The target was the anti-anti-sigma factor from a Phycisphaerae bacterium, possibly a single domain of it.

Target sequence: MTDTSLLQIFEHDGITNVEFVESNILDEMCIRRIGDEIASVIDRKGLPKIVLNFDNVSALSSSALGMLITLNTKVGDKKGSLILACIKGPIADVFRITKLDKAFTICDSMAEALSSLR

Starting minibinder sequence: GDEEREEIRRMFRELIRELKRRKSRSARIAIRLVREILRNLEETPDLEEAAEEAEELFEEFLEFIDYDDPEDLAVAALFGQYLVAFRKIARALQ

The two are predicted to dock like this:
């Protein structure tokens, strides 16, 4: 198996909690694989409720942000919920300056994210 | 100083190279504004003022993007990352 897992995915009470193995989400092939894996989760669920936990993530490329936009649209098409949790530091600054904080549901903590989905 | 200004020039030249690969209307608009940032950088002695001018141009850019278009948002995110870095460098000179 040449594929090292790029995500840790936990299912609990109808909520999919996604954690990132890598702290820097910059490589195009990794981004495509991450996007495909999360899209597969969305496709399998009738009503996707997904939290992406960014606690471990220090950097995102523009391609990674494009992936997130695509996933957000896909979840919305199914009337589901996609929450970005624990976005901090320079990543939070990029979301604020670009007004992306208005396009996504963003929570400061996992506790807040999980609460909003129950 | 001169080292920080040259670093900022290198950053925005790199941004232009990345934007040229995209071949989109929003990328072409962004390139024009980044070139304006580079011109203003040469004319503005105070880097914090230059960063503020760059952020004003970015606000203009955001008025033209479609937040439902993944390409527009990707360009905005790319452009925005360089502005965050610029402001950080400008503040470090205090």
């Amino acid at each position: 198996m040449t594929d090292t897992s790029l995500l840790q995915i936990f299912e609990h009470d109808g909520i999919t909690n996604v954690e990132f193995v890598e702290s820097n989400i910059l490589d195009e092939m990794c981004i495509r694989r991450i996007g495909d894996e999360i899209a597969s989760v969305i496709d399998r669920k009738g009503l996707p409720k997904i939290v992406l936990n960014f606690d471990n993530v220090s950097a995102l490329s523009s391609s990674a942000l494009g992936m997130l936009i695509t996933l957000n649209t896909k979840v919305g098409d199914k009337k589901g919920s996609l929450i970005l949790a624990c976005i901090k530091g320079p990543i939070a600054d990029v979301f604020r300056i670009t007004k992306l904080d208005k396009a996504f549901t963003i929570c400061d903590s996992m506790a807040e994210a999980l609460s909003s989905l129950r | 100083g001169d080292e920080e200004r040259e670093e900022i020039r290198r950053m925005f030249r790199e941004l232009i190279r990345e934007l040229k690969r995209r071949k989109s209307r929003s990328a072409r608009i962004a390139i024009r504004l980044v070139r304006e940032i580079l011109r203003n950088l040469e004319e503005t002695p105070d880097l914090e003022e230059a960063a503020e001018e760059a952020e004003e141009l970015f606000e203009e850019f955001l008025e033209f993007i479609d937040y439902d278009d993944p390409e527009d948002l990707a360009v905005a995110a790319l452009f925005g990352q360089y502005l965050v870095a610029f402001r950080k460098i400008a503040r470090a000179l205090q």

Nothing was measured experimentally: all structures and binding effects were computational predictions.

The first trial put glutamate in place of the binder's Pro70 and lysine in place of Ala74, both in helix 4. The proline had rested against target Ile69, while the alanine only grazed Ser62 and Ile69. With these substitutions, the binder was expected to bind more tightly. Glu70 hydrogen-bonded to target Thr70 and Thr73, and Lys74 lay across Gly66 and Ile69 and bonded to Thr70. Longer polar side chains probably suited these threonine hydroxyls, though neither substitution was isolated. The variant became the running best.

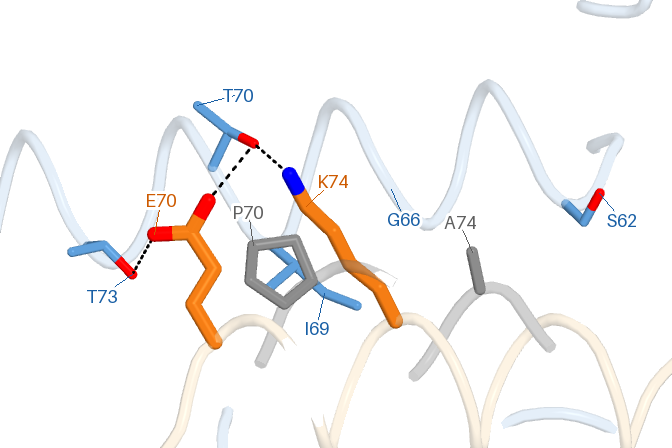
Glu70 and Lys74 with target Ser62, Gly66, Ile69, Thr70 and Thr73, with old side chains gray, new ones orange and target residues blue. Throughout, dashed lines are the polar contacts of just the one model drawn; the text follows the consensus of the predictions, so the two can differ.

Trial 2 placed tryptophan at the binder's Tyr67 and threonine at Glu70. The tyrosine, in a loop, had hydrogen-bonded to the backbone of target Thr98 and leaned on Lys99; the glutamate had bonded to Thr70 and Thr73. All told, the variant was predicted to bind more weakly. No reliable pose emerged, so lost hydrogen bonds were only a possible explanation.

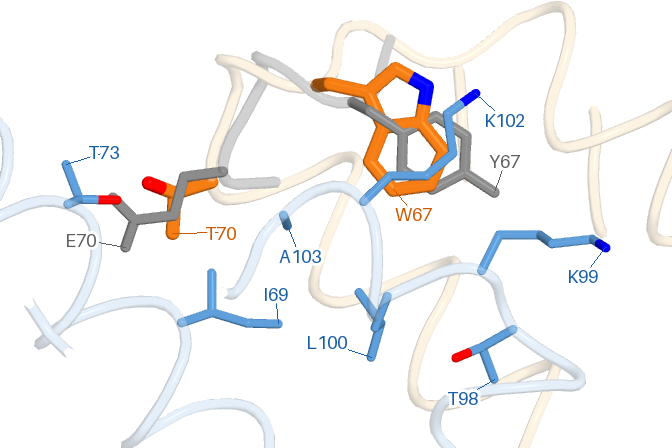
Binder Trp67 and Thr70 with target Ile69, Thr73, Thr98, Lys99, Leu100, Lys102 and Ala103.

Trial 3 used arginine in place of the binder's Gln81, which had bonded to the backbone of target Leu60 and Ser62 and touched Ser61, Leu65 and Val94. Per the model, binding moved sharply downward relative to the running best. The binder could not be placed with confidence. Arginine may have been too long, or its charge too costly to bury, in this close-fitting spot.

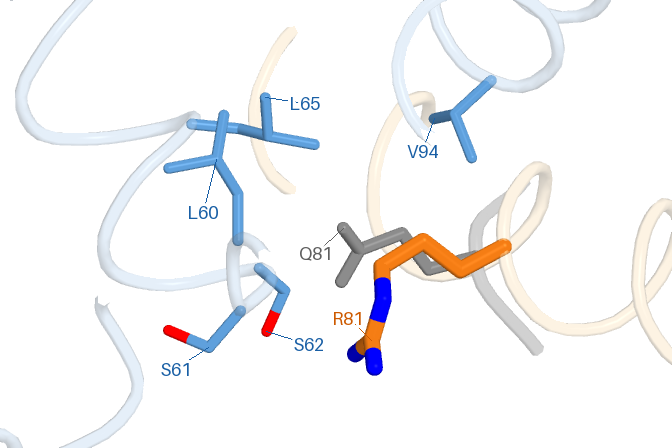
Arginine in place of Gln81, with target Leu60, Ser61, Ser62, Leu65 and Val94.

Trial 4 put glutamine in place of both Tyr67 and Lys74 of the binder. The former had engaged target Thr98 and Lys99, the latter Gly66, Ile69 and Thr70. After these substitutions, the predicted affinity was lower. Gln74 kept the lysine's partners and added a bond to the Gly66 backbone, but Gln67 merely brushed Lys102, and some packing along binder helix 4 disappeared. Losing the tyrosine seemed the likelier cause.

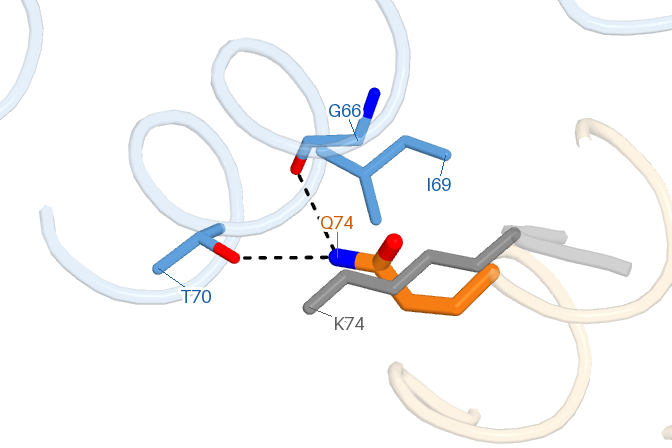
Glutamine in place of Lys74, with target Gly66, Ile69 and Thr70.

Trial 5 introduced isoleucine in place of the binder's Glu70, partner of target Thr70 and Thr73, and of Leu78, which had hardly reached Ser62. Under this pair, the computed affinity did not appreciably move, and the running best stayed. Ile78 settled against target Ser62, while Ile70, unable to hydrogen-bond through its side chain, only skimmed Ile69 and Thr70. A gain and a loss may have cancelled.

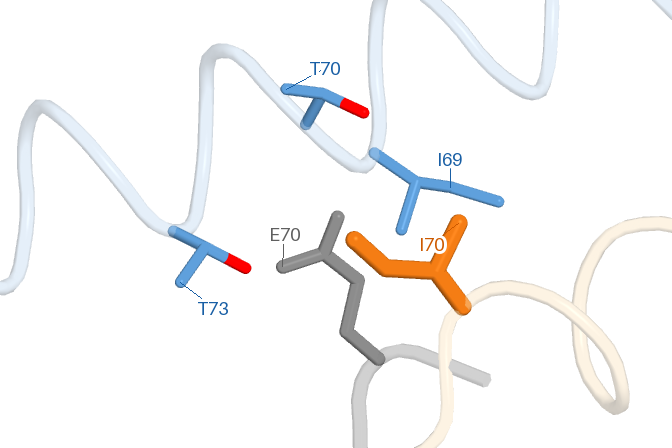
Isoleucine in place of Glu70, with target Ile69, Thr70 and Thr73.

Trial 6 put aspartate in place of the binder's Leu73, which had nestled against target Ile69, Leu100 and Ala103. The model said this greatly weakened the interface, and it offered no dependable pose. A carboxylate among these nonpolar side chains would probably have given up its surrounding water without finding a partner in return.

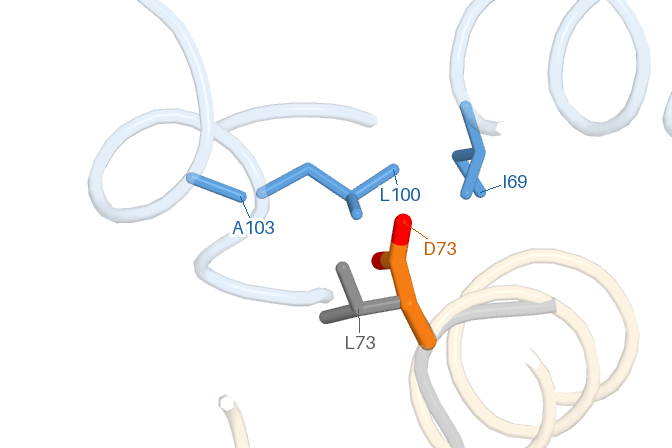
Aspartate in place of Leu73, laid onto the earlier design's pose, with target Ile69, Leu100 and Ala103.

Trial 7 used phenylalanine in place of the binder's Ala76, a helix 4 residue in faint contact with target Thr98. With phenylalanine, the binder was expected to bind far less tightly. Its placement became uncertain, perhaps because the ring had no room. A lightly touching residue did not necessarily mark a cavity to be filled.

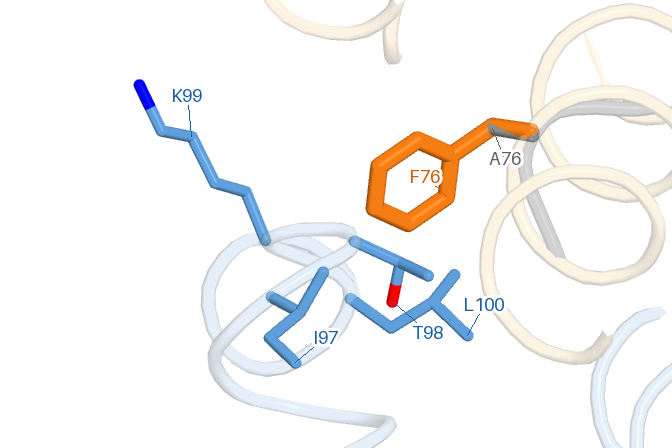
Phenylalanine in place of Ala76, laid onto the earlier design's pose, with target Ile97, Thr98, Lys99 and Leu100.

Trial 8 combined tyrosine in place of the binder's Leu62 with glutamate in place of Leu73. Leu62, in helix 3, had grazed target Ile97, Thr98 and Lys99, and Leu73 had sat against Ile69, Leu100 and Ala103. Overall, the variant was modelled as binding much more weakly, with no trustworthy pose. As with aspartate, an acid facing the nonpolar patch could have explained this, leaving the tyrosine's effect unknown.

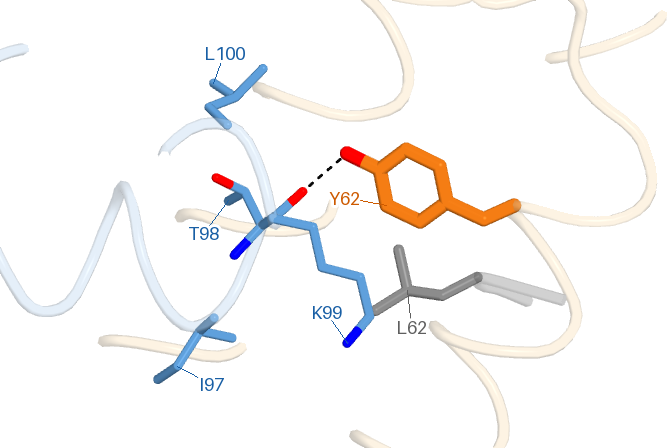
Tyrosine in place of Leu62, with target Ile97, Thr98, Lys99 and Leu100.

Trial 9 tested isoleucine alone in place of the binder's Leu78, which had been just within reach of target Ser62. Predicted binding moved upward, and the substitution was carried forward. Ile78 packed against that serine, and Glu18 in binder helix 1 gained a hydrogen bond to it. Branching nearer the backbone apparently fitted better here. The result also implied that replacing Glu70 had offset this gain in trial 5.

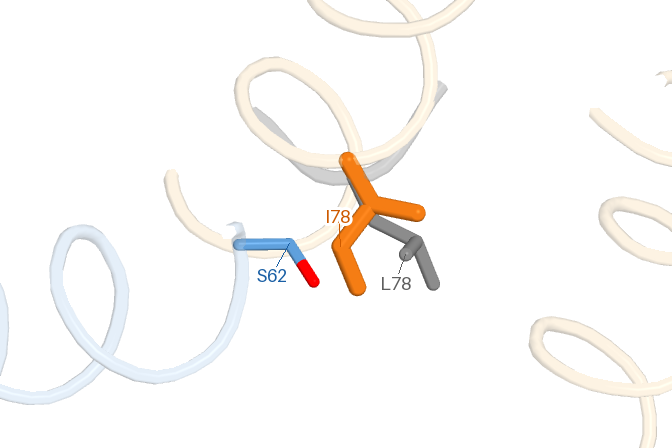
Isoleucine in place of Leu78, with target Ser62.

Trial 10 put leucine in place of the binder's Phe58, in helix 3, and alanine in place of Leu73. The phenylalanine had covered target Ile97 and Thr98, and Leu73 had met Ile69 and Leu100. Afterward, the computed affinity was about the same, and the pair was not kept. Leu58 retained target Ile97, which binder Glu55 now also touched, while Ala73 reached only Ile69. Either both substitutions were harmless or their effects were opposed.

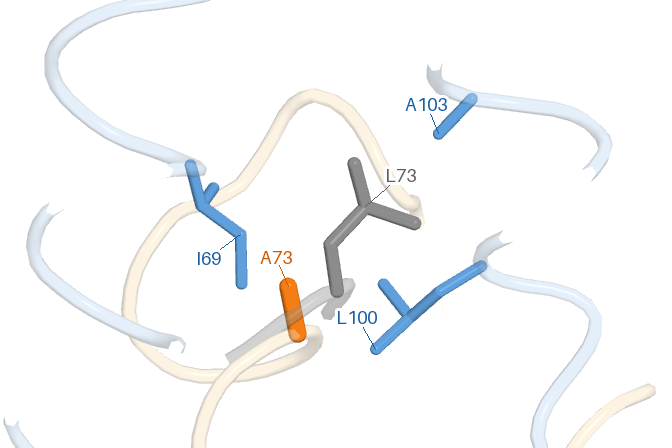
Alanine in place of Leu73, with target Ile69, Leu100 and Ala103.

Trial 11 placed serine at the binder's Asp69, a loop residue with no lasting target contact, and restored proline in place of Glu70, which had bonded to target Thr70 and Thr73. Under these substitutions, the modelled affinity moved downward. Ser69 stayed clear of the target, and Pro70 scarcely met Ile69. The lost threonine bonds were the probable cause, consistent with the effect of isoleucine there.

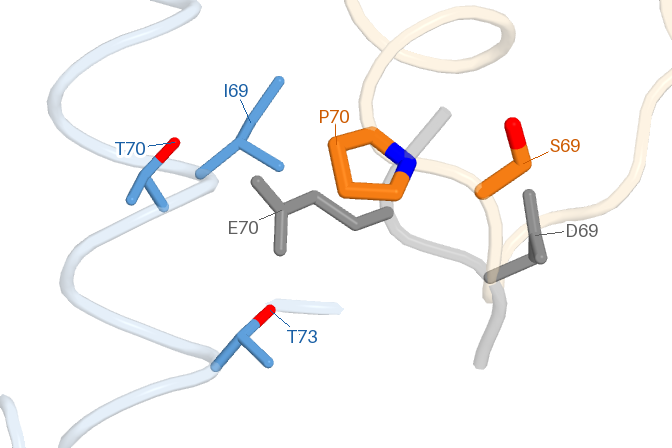
Binder Pro70 and Ser69 with target Ile69, Thr70 and Thr73.

Trial 12 used proline in place of the binder's Glu18 and phenylalanine in place of Tyr67. Glu18 had bonded to target Ser62, while Tyr67 had bonded to the Thr98 backbone and rested on Lys99. The model indicated a weaker interface. Phe67 still met target Lys99 but lacked the hydroxyl for the backbone bond, and Pro18 made no stable contact. Either loss could have mattered, and proline may also have distorted helix 1.

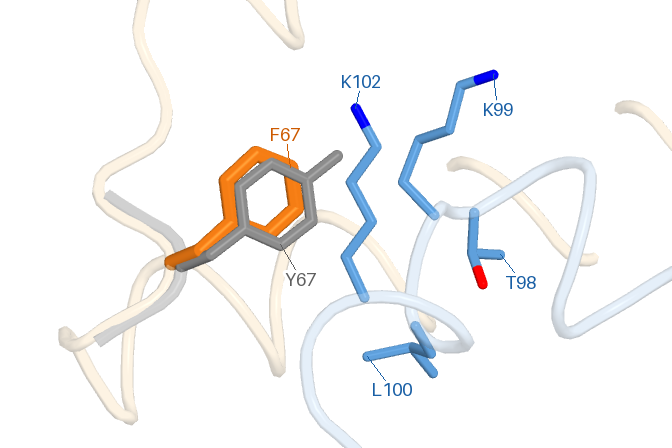
Phenylalanine in place of Tyr67, with target Thr98, Lys99, Leu100 and Lys102.

Trial 13 put arginine in place of the binder's Leu62, then resting on target Thr98. With arginine, the binder was expected to bind less tightly. Arg62 touched both Thr98 and Lys99 of the target, so the contacts alone did not explain the decline. A positive charge beside that lysine may have been unfavorable.

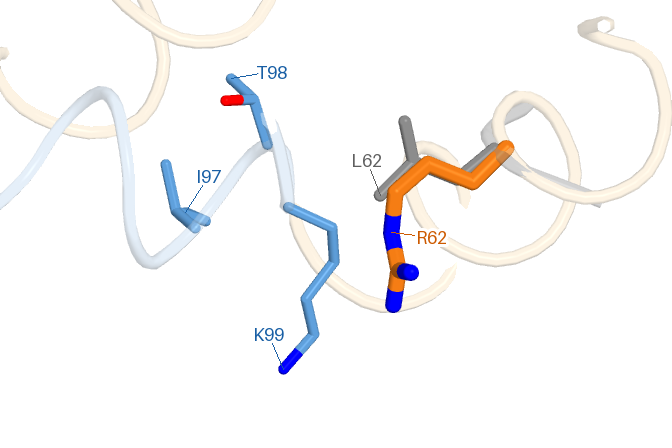
Arginine in place of Leu62, with target Ile97, Thr98 and Lys99.

Trial 14 made a single substitution, leucine in place of the binder's Phe58, which had lain against target Ile97 and Thr98. This variant was predicted to bind much more strongly and became the running best. Leu58 kept only target Ile97, joined there by binder Glu55. These small shifts hardly accounted for so large a gain, though the smaller side chain may have let the surfaces seat better. By comparison, Ala73 had evidently erased this benefit in trial 10.

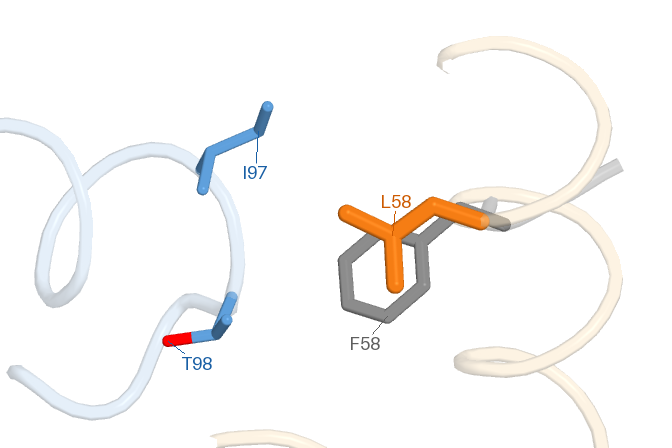
Leucine in place of Phe58, with target Ile97 and Thr98.

Trial 15 paired alanine in place of the binder's Ser26 with histidine in place of Gln81. Ser26, in helix 2, had no persistent target contact; Gln81 had bonded to the backbone of target Leu60 and Ser62 and touched Ser61 and Val94. Per the model, binding moved upward, and both substitutions were kept. His81 lost those bonds but packed against target Ser61, Ser62 and Leu65, while binder Val84 gained Ile97. A compact ring may have fitted where arginine had not. Ala26 remained away from the target but could have steadied its helix, so neither earned sole credit.

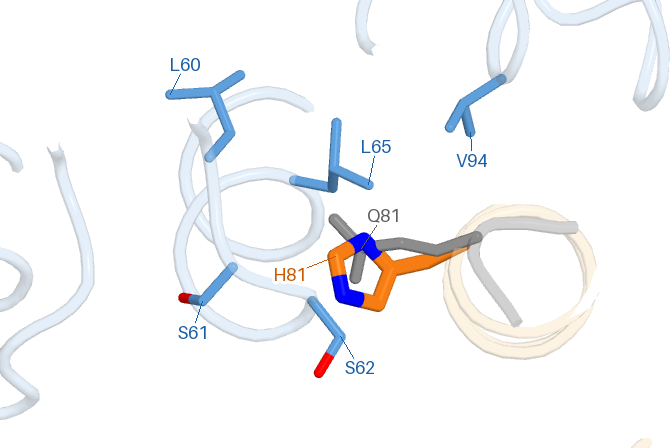
Histidine in place of Gln81, with target Leu60, Ser61, Ser62, Leu65 and Val94.

Trial 16 put lysine in place of the binder's Glu18, partner of target Ser62, and isoleucine in place of Tyr67, which had bonded to the Thr98 backbone and lain along Lys99 and Lys102. After these substitutions, the predicted affinity was far lower. Lys18 only brushed target Ser62, Ile67 kept just Lys102, and binder Val84 lost Pro90 and Ile97. Binder His81 gained a bond to the Leu60 backbone, but this apparently could not offset the losses.

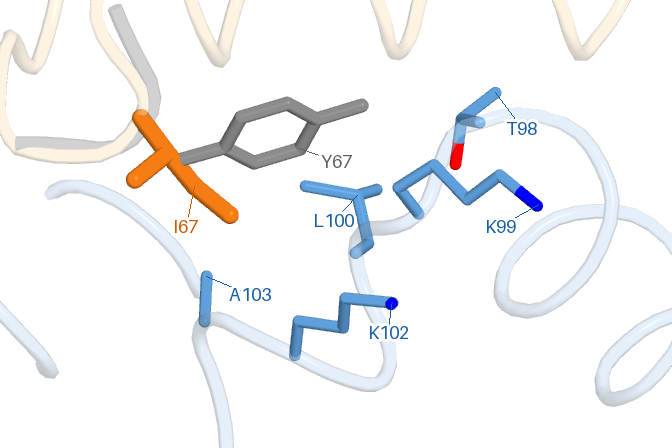
Isoleucine in place of Tyr67, with target Thr98, Lys99, Leu100, Lys102 and Ala103.

Trial 17 used arginine in place of the binder's Leu58 and lysine in place of Leu83. Both leucines had faced target Ile97, the first firmly and the second faintly. Under this pair, the computed affinity fell steeply, and no convincing pose was found. Charged groups probably suited this nonpolar side chain poorly, and they may also have disturbed the binder's own packing.

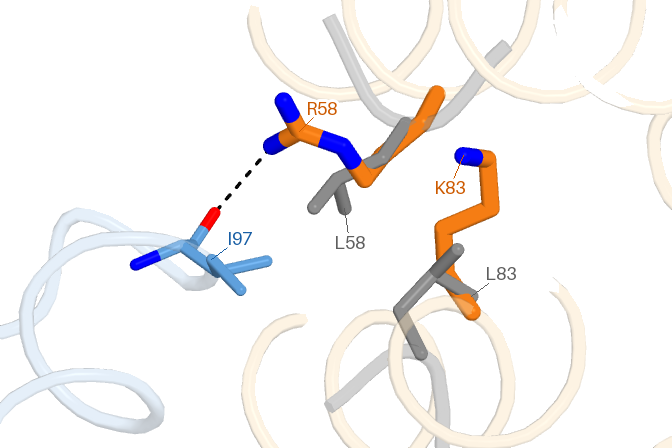
Binder Arg58 and Lys83 with target Ile97.

Trial 18 put glutamine in place of the binder's Tyr67 and aspartate in place of Glu70. The tyrosine had engaged target Thr98, Lys99 and Lys102, and the glutamate Thr70 and Thr73. The model said the interface weakened. Gln67 barely met target Lys99, and the shorter Asp70 touched Ile69 and bonded to Thr73 but missed Thr70. Reduced reach at both positions was a plausible reason.

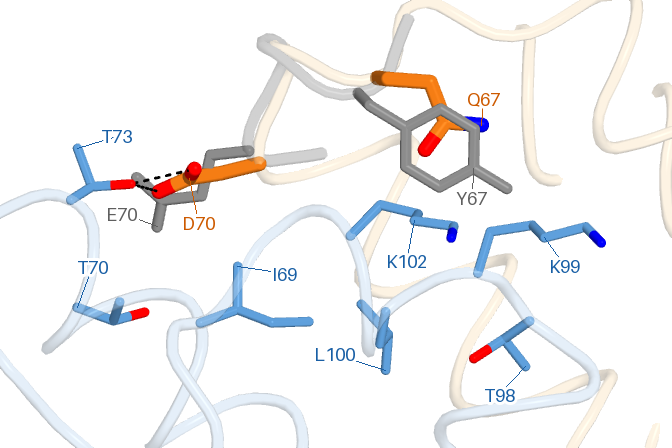
Binder Asp70 and Gln67 with target Ile69, Thr70, Thr73, Thr98, Lys99, Leu100 and Lys102.

The overall best design came from trial 15 and carried Ala26, Leu58, Glu70, Lys74, Ile78 and His81. It was predicted to bind far better than the starting binder, with a confidently modelled interface.

Final sequence: GDEEREEIRRMFRELIRELKRRKSRAARIAIRLVREILRNLEETPDLEEAAEEAEELLEEFLEFIDYDDEEDLKVAAIFGHYLVAFRKIARALQ

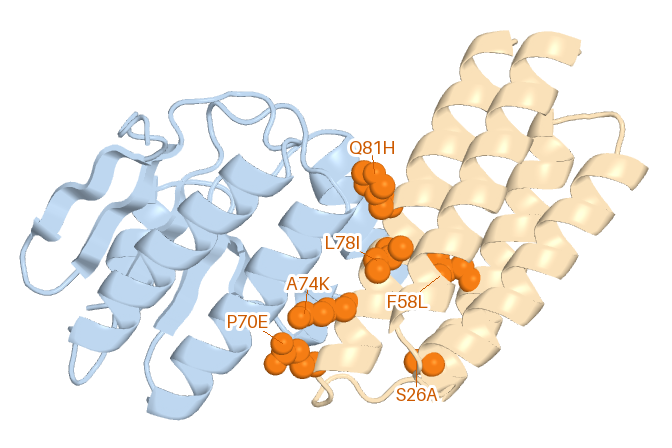
The whole final complex, with the target pale blue, the binder pale orange and side chains that differ from the start as orange spheres.

The predictions favored a nonpolar center, with binder Leu73 against target Ile69, Leu100 and Ala103, Leu58 against Ile97, and Leu62 against Thr98. Binder Ala77 on target Leu65 and Val84 on Pro90, Asp93, Val94 and Ile97 completed this surface, though neither was varied. Size mattered too: leucine was preferred to phenylalanine at binder position 58 and to alanine at 73, and alanine to phenylalanine at 76.

Around that center, the predictions favored polar side chains long enough to reach their partners: binder Glu70 to target Thr70 and Thr73, Lys74 to Thr70, and Tyr67 to the Thr98 backbone. Every variant lacking that tyrosine fared worse, although each carried another substitution. Around target Ser62, the preferred binder residues were branched Ile78, compact His81 and hydrogen-bonding Glu18. The changes to avoid, as modelled, were acids at binder position 73, arginine at 62 or 81, positive charges together at 58 and 83, and a bulky ring at 76.